User: The target is the PB1 domain of human dual specificity mitogen-activated protein kinase kinase 5: VIRIKIPNSGAVDWTVHSGPQLLFRDVLDVIGQVLPEATTTAFEYEDEDGDRITVRSDEEMKAMLSYYYSTVMEQQVNGQLIEPLQIFPRAC

The starting design is a 91-residue minibinder: SNKETLALIRQLVDDVMNEGRKLAEDFAARKGLTGGVGEARIASLVLTAKTFAQFVVYQFIKNHPNASFEKAYDDIYKKALDEFREFLRQQ

Predicted structure:
């Protein structure tokens, strides 16, 4: 599940079925559906230190996914609730 | 134990990445990719192989929470690499 955080509002959860073949364009398309008035060409996630990391390409998106799976691995093994991957649309 | 399972997961991901690098190098050679372009493509493909391994592990634990990871190790490894090979074939 990817959680799309909307500034000064709530969030929209998106259940992803594509796994490792998820494309950067697919995520932008979903963001465009959620924020039709905005032009979105990138989004951000937070690393373990709370720093925002910008995603602008499929390569950067794969790094984000790899980070996310590493982050939740212990939760999975312990049978805990898996936190959604939060992303923050980057407004033009 | 959970610590032993986490260690096996890390080892499996590393094993898939190591074989994935060999496959990525062969792919780059067949496509004639050289120099920095070739190296960048290989690094990207190794990261892709890593995500295939992580996804297959994620799905296994989700669908078989009580199964022994140690006993399933070879099957998960084979599945992850088979999916990565199919991905490479489509490129």
């Amino acid at each position: 599940v990817i959680r799309i955080k909307i500034p000064n509002s709530g969030a929209v959860d998106w259940t992803v079925h594509s796994g490792p073949q998820l494309l950067f364009r697919d995520v932008l398309d979903v963001i465009g559906q959620v924020l039709p008035e905005a032009t979105t060409t990138a989004f951000e996630y937070e690393d373990e230190d709370g720093d925002r990391i910008t995603v602008r390409s499929d390569e950067e998106m794969k790094a984000m996914l790899s980070y996310y799976y590493s982050t939740v691995m212990e939760q999975q093994v312990n049978g805990q609730l898996i936190e959604p991957l939060q992303i923050f649309p980057r407004a033009c | 134990s959970n610590k032993e399972t986490l260690a096996l997961i890390r080892q499996l991901v590393d094993d898939v990445m190591n074989e994935g690098r060999k496959l990525a190098e062969d792919f780059a050679a067949r496509k004639g990719l050289t120099g920095g372009v070739g190296e960048a493509r290989i690094a990207s493909l190794v990261l892709t192989a890593k995500t295939f391994a992580q996804f297959v592990v994620y799905q296994f634990i989700k669908n078989h929470p009580n199964a022994s990871f140690e006993k399933a190790y070879d099957d998960i490894y084979k599945k992850a690499l088979d999916e990565f090979r199919e991905f490479l074939r489509q490129q």

Where do they meet?

Model: The binder's second helix lies along a helical stretch of the target, including Lys62, Ser66, Tyr69 and Gln76, and reaches a target loop at Gly19 and Pro20. Its first helix meets target Glu74, Val77 and Asn78. All structures and binding effects here come from computation, not measurement.

User: Would p.Ile9Met, p.Thr48Gln and p.Phe55Trp together make the binder better?

Model: Probably, yes. Binder Met9 rests against target Met73 and Val77, which isoleucine only grazes. Binder Gln48 replaces a faint contact with hydrogen bonds to target Lys62 and the Pro20 backbone. Binder Trp55 trades target Tyr69 for more of the loop, from His17 to Pro20. Longer reach may help, though no swap can be credited alone. This candidate becomes the parent sequence, the basis for further swaps and comparisons.

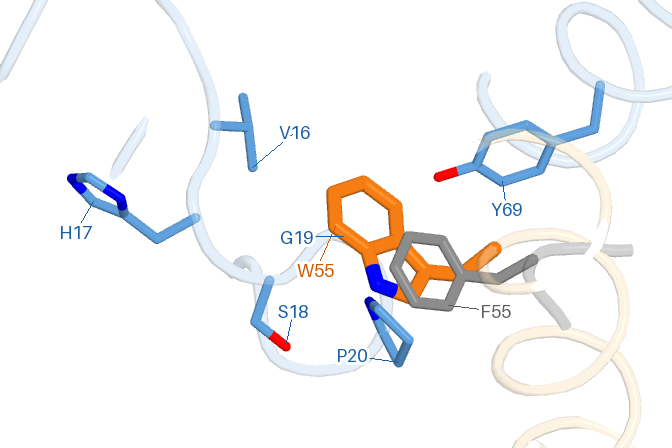
The p.Phe55Trp swap, with the old side chain gray, the new one orange, and target residues Val16 to Pro20 and Tyr69 blue. The close-ups each come from a single predicted structure, whose polar contacts are dashed; the text follows the consensus of the predictions, so the two can differ.

User: Are p.Leu47Met and p.Tyr58Ile bad news for binding?

Model: No, they are very good news, with a large predicted gain. Binder Ile58 gives up tyrosine's hydrogen bond to the target's Val1 backbone but keeps target Tyr69 and Val72, adding Met73 and Gln76. Binder Met47 only brushes target Lys62 and Ser66, where leucine has no lasting contact. That suggests a better hydrophobic fit at 58, although the swaps are not separated. Both enter the parent sequence.

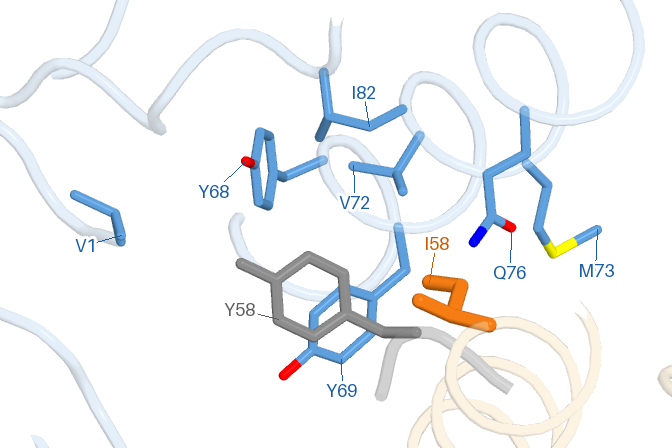
The p.Tyr58Ile swap among target Val1, Tyr69, Val72, Met73 and Gln76.

User: With p.Ile58His and p.Gln90Tyr, does the candidate bind more tightly or more loosely than the parent sequence?

Model: Far more loosely, by prediction. Binder His58 adds a hydrogen bond to target Gln76 but loses Met73, and binder Tyr90 loses glutamine's faint touch on target Gln21. A polar ring may suit the hydrophobic patch around 58 poorly. Neither swap is kept.

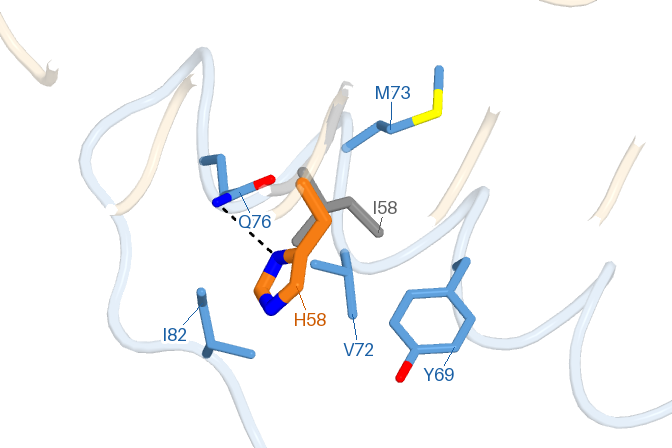
The p.Ile58His swap beside target Tyr69, Val72, Met73 and Gln76.

User: Would you expect p.Met9Trp to destabilise the complex?

Model: No, predicted stability stays about the same. Binder Trp9 only skims target Met73 and Val77, where methionine sits snugly, but binder Val13 and Thr5 pick up those residues, perhaps compensating. The parent sequence keeps Met9.

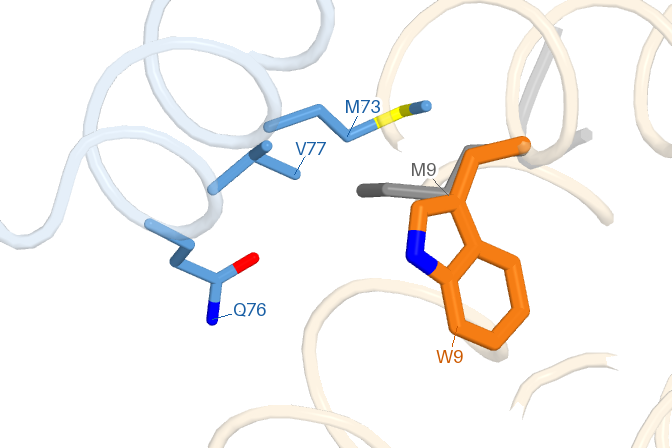
The p.Met9Trp swap near target Met73, Gln76 and Val77.

User: After p.Gln48Asp, p.Trp55Tyr and p.Ile58Pro, how well does the binder bind?

Model: It is predicted to bind far less well. Binder Asp48 forms a salt bridge with target Lys62 but loses the bond to the Pro20 backbone, while binder Tyr55 keeps tryptophan's partners. Binder Pro58 no longer nestles against target Tyr69 and Gln76. Proline also lacks the amide hydrogen that helical bonding uses, so it may distort the second helix. The parent sequence stands.

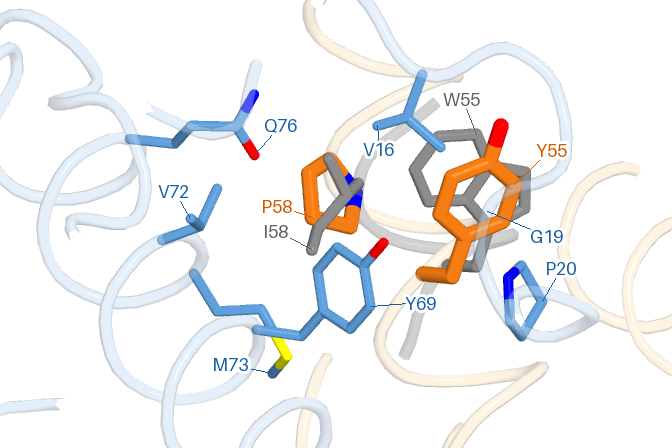
The p.Ile58Pro and p.Trp55Tyr swaps with target Gly19, Pro20, Tyr69, Val72, Met73 and Gln76.

User: Would p.Phe52Ile make the binder better?

Model: Probably not; the prediction looks unchanged. Binder Phe52 lies against target Pro20 and Gln21, and isoleucine retains only Pro20. A smaller hydrophobic group covering that proline seems sufficient. Phe52 stays in the parent sequence.

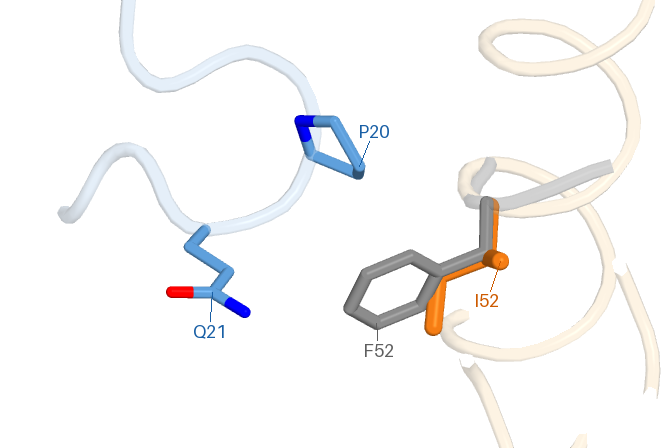
The p.Phe52Ile swap next to target Pro20 and Gln21.

User: Is pairing p.Gln48Asp with p.Phe52Ile bad news for binding?

Model: Yes, slightly, in the prediction. Binder Ile52 again lets go of target Gln21, and binder Asp48 exchanges the bond to the target's Pro20 backbone for a salt bridge with Lys62. Since p.Phe52Ile alone is about neutral, the charge pair probably falls a little short of replacing that bond. The candidate is set aside.

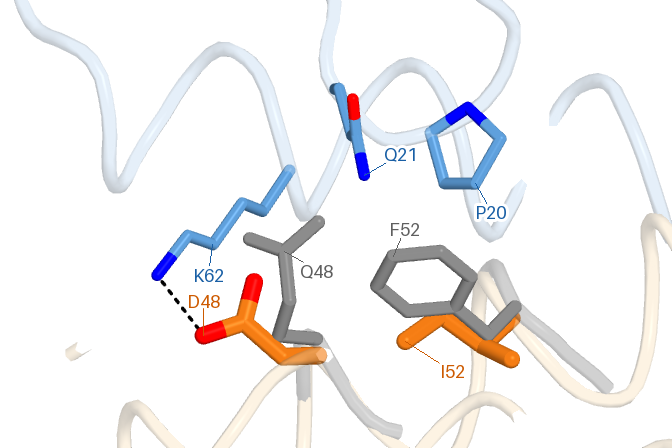
The p.Gln48Asp and p.Phe52Ile swaps with target Pro20, Gln21 and Lys62.

User: Does a candidate with p.Lys50Ile, p.Phe52Ile and p.Phe87Leu bind more tightly or more loosely?

Model: More loosely, as modelled. Binder Ile50 cannot make lysine's hydrogen bond to target Ser66 and hardly reaches it. Binder Ile52 and Leu87 both draw back from target Gln21, and binder Gln48 loses its bond to the target loop. These losses may add up, but their shares are unknown. None of the swaps carries forward.

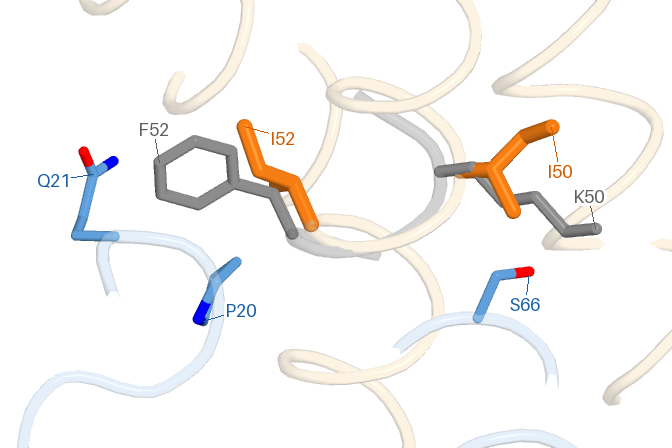
The p.Phe52Ile and p.Lys50Ile swaps with target Pro20, Gln21 and Ser66.

User: Would you expect p.Thr51Val to destabilise the complex?

Model: No, it is predicted to be slightly stabilised. Binder Val51 keeps threonine's contacts with target Ser66 and Tyr69 and adds Pro20 and Leu65. Valine has nearly the same shape, with a methyl replacing the hydroxyl, which plausibly suits this largely nonpolar spot between the target's loop and helix. The swap joins the parent sequence.

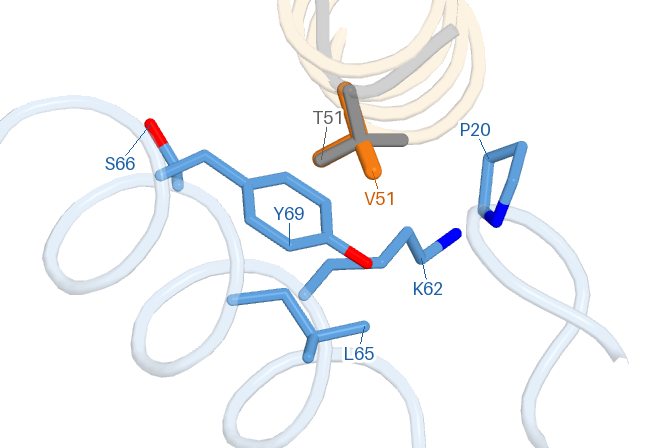
The p.Thr51Val swap amid target Pro20, Lys62, Leu65, Ser66 and Tyr69.

User: After p.Ile58Tyr and p.Phe87Gln, how well does it bind?

Model: Far less well, the prediction says. Binder Tyr58 reaches target Ile82 but gives up Met73 and Gln76, while binder Gln87 keeps little of phenylalanine's contact with target Gln21. This agrees with the earlier gain when isoleucine replaces tyrosine, though both comparisons include another swap. The parent sequence is unchanged.

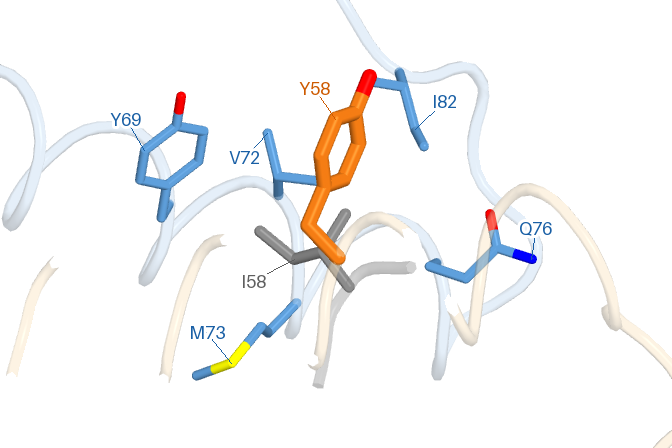
The p.Ile58Tyr swap with target Tyr69, Val72, Met73, Gln76 and Ile82.

User: Would p.Ile58Ser make the binder better?

Model: Probably not; it looks worse in the prediction. Binder Ser58 gains a hydrogen bond to target Gln76 but loses isoleucine's close fit against Tyr69, Val72, Met73 and Gln76. As a lone swap, it suggests that nonpolar bulk matters more here than an extra polar bond. Isoleucine stays.

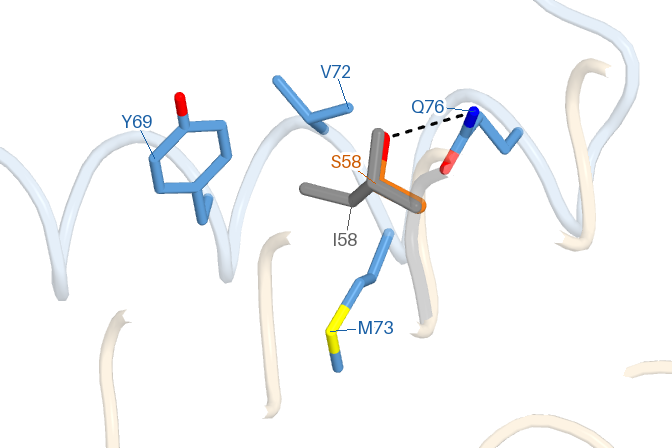
The p.Ile58Ser swap facing target Tyr69, Val72, Met73 and Gln76.

User: Is p.Gln48Phe bad news for binding?

Model: Yes, predicted binding is weaker. Binder Phe48 still leans on target Lys62, but its ring cannot hydrogen-bond to the Pro20 backbone. Aspartate loses that bond too, so glutamine's amide is probably the useful feature. The parent sequence retains Gln48.

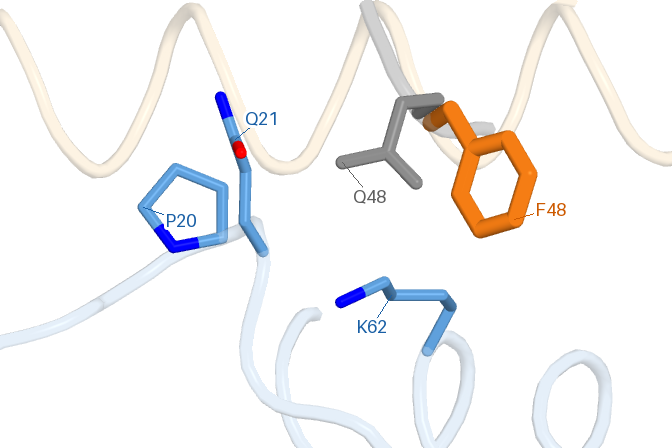
The p.Gln48Phe swap near target Pro20, Gln21 and Lys62.

User: Do p.Asn2Phe, p.Ser44Asp and p.Gln54His make binding tighter or looser?

Model: Far looser, as computed. Binder Phe2 loses asparagine's bond to the target's Val77 backbone. Binder Ser44 hydrogen-bonds to target Glu59 and Lys62, whereas aspartate pairs with the lysine but puts like charge near the glutamate. Binder His54 still touches target Tyr69 and Met73 but lacks glutamine's bonds to Ser70 and the Ser66 backbone. Any of these could contribute, and none is kept.

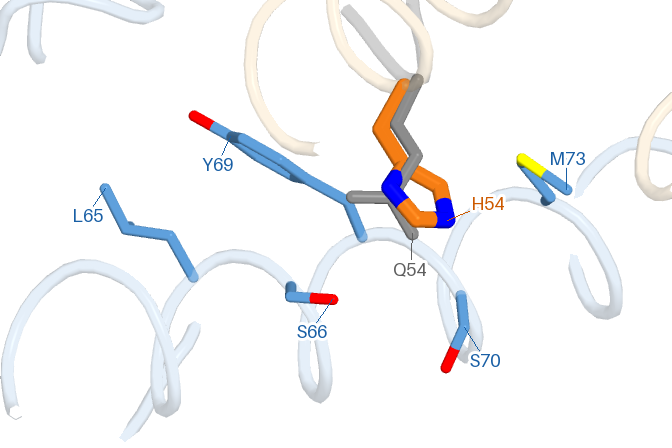
The p.Gln54His swap with target Ser66, Tyr69, Ser70 and Met73.

User: Would you expect p.Trp55Tyr alone to destabilise the complex?

Model: No, stability is expected to stay about level. Either ring on the binder covers target Gly19, Pro20 and Tyr69, and Trp55 remains in the parent sequence. Together with the mild result for the pair containing p.Gln48Asp, this points to proline as the likely main cost in the p.Ile58Pro candidate.

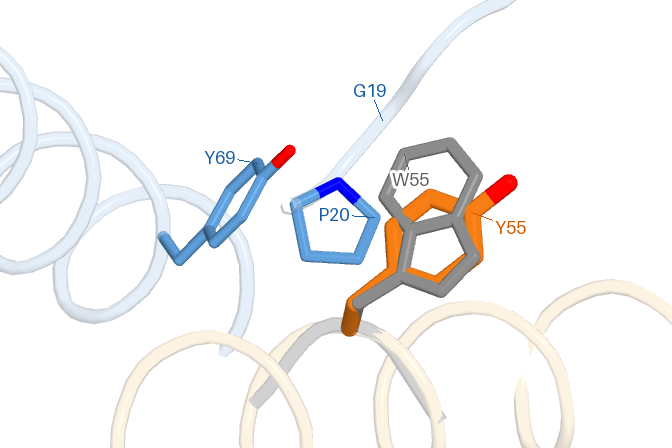
The p.Trp55Tyr swap beside target Gly19, Pro20 and Tyr69.

User: After p.Asn2Val and p.Met47Phe, how well does the binder bind?

Model: Less well, by prediction. Binder Val2 stays against target Val77 but loses the bond to its backbone. Binder Phe47 settles onto target Lys62, Ala63 and Ser66 more fully than methionine, yet binder Lys50 and Val51 ease away from Ser66, and Val51 from target Leu65. The ring may crowd its neighbours, or the lost bond may matter. Both swaps are dropped.

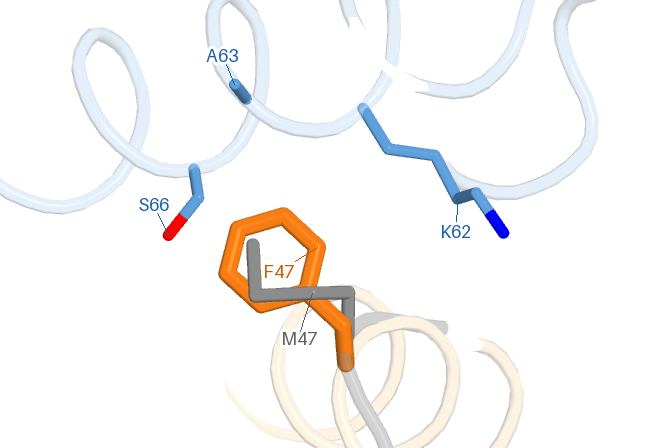
The p.Met47Phe swap alongside target Lys62, Ala63 and Ser66.

User: Which candidate ranks best overall?

Model: The one combining p.Ile9Met, p.Leu47Met, p.Thr48Gln, p.Thr51Val, p.Phe55Trp and p.Tyr58Ile. It is predicted to be far better than the start, with a confidently modelled interface. Its sequence is: SNKETLALMRQLVDDVMNEGRKLAEDFAARKGLTGGVGEARIASLVMQAKVFAQWVVIQFIKNHPNASFEKAYDDIYKKALDEFREFLRQQ

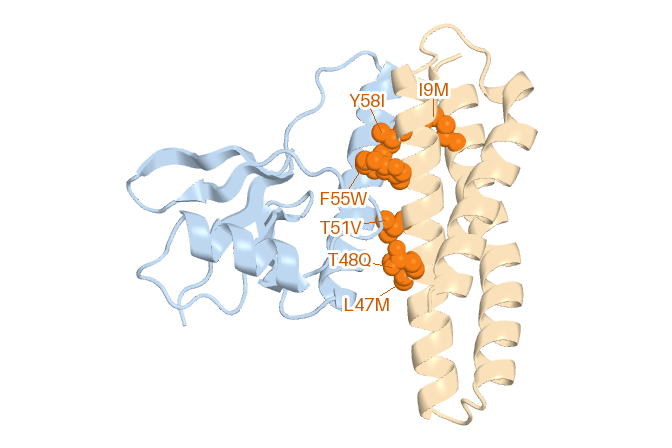
The whole final complex, with the target pale blue, the binder pale orange and side chains that differ from the start as orange spheres.

User: What does this target want from a binder?

Model: The predictions favor a second helix with compact, branched hydrophobic side chains: binder Ile58 against target Tyr69, Val72 and Met73, and, by a slight margin, binder Val51 between target Pro20 and Leu65. Over the target loop, binder position 55 accepts tryptophan or tyrosine, and 52 phenylalanine or isoleucine. On the first helix, position 9 takes methionine or tryptophan.

Around these, they favor hydrogen bonding, most clearly from binder Gln48 to the target's Pro20 backbone. Binder Asn2, Ser44, Lys50 and Gln54 also look worth keeping for their bonds, and Phe87 for its contact with target Gln21, though that evidence comes from combined swaps.

They argue against serine at binder position 58 and phenylalanine at 48. Less directly, they disfavor proline, histidine or tyrosine at 58, aspartate at 48, and negative charge beside target Glu59.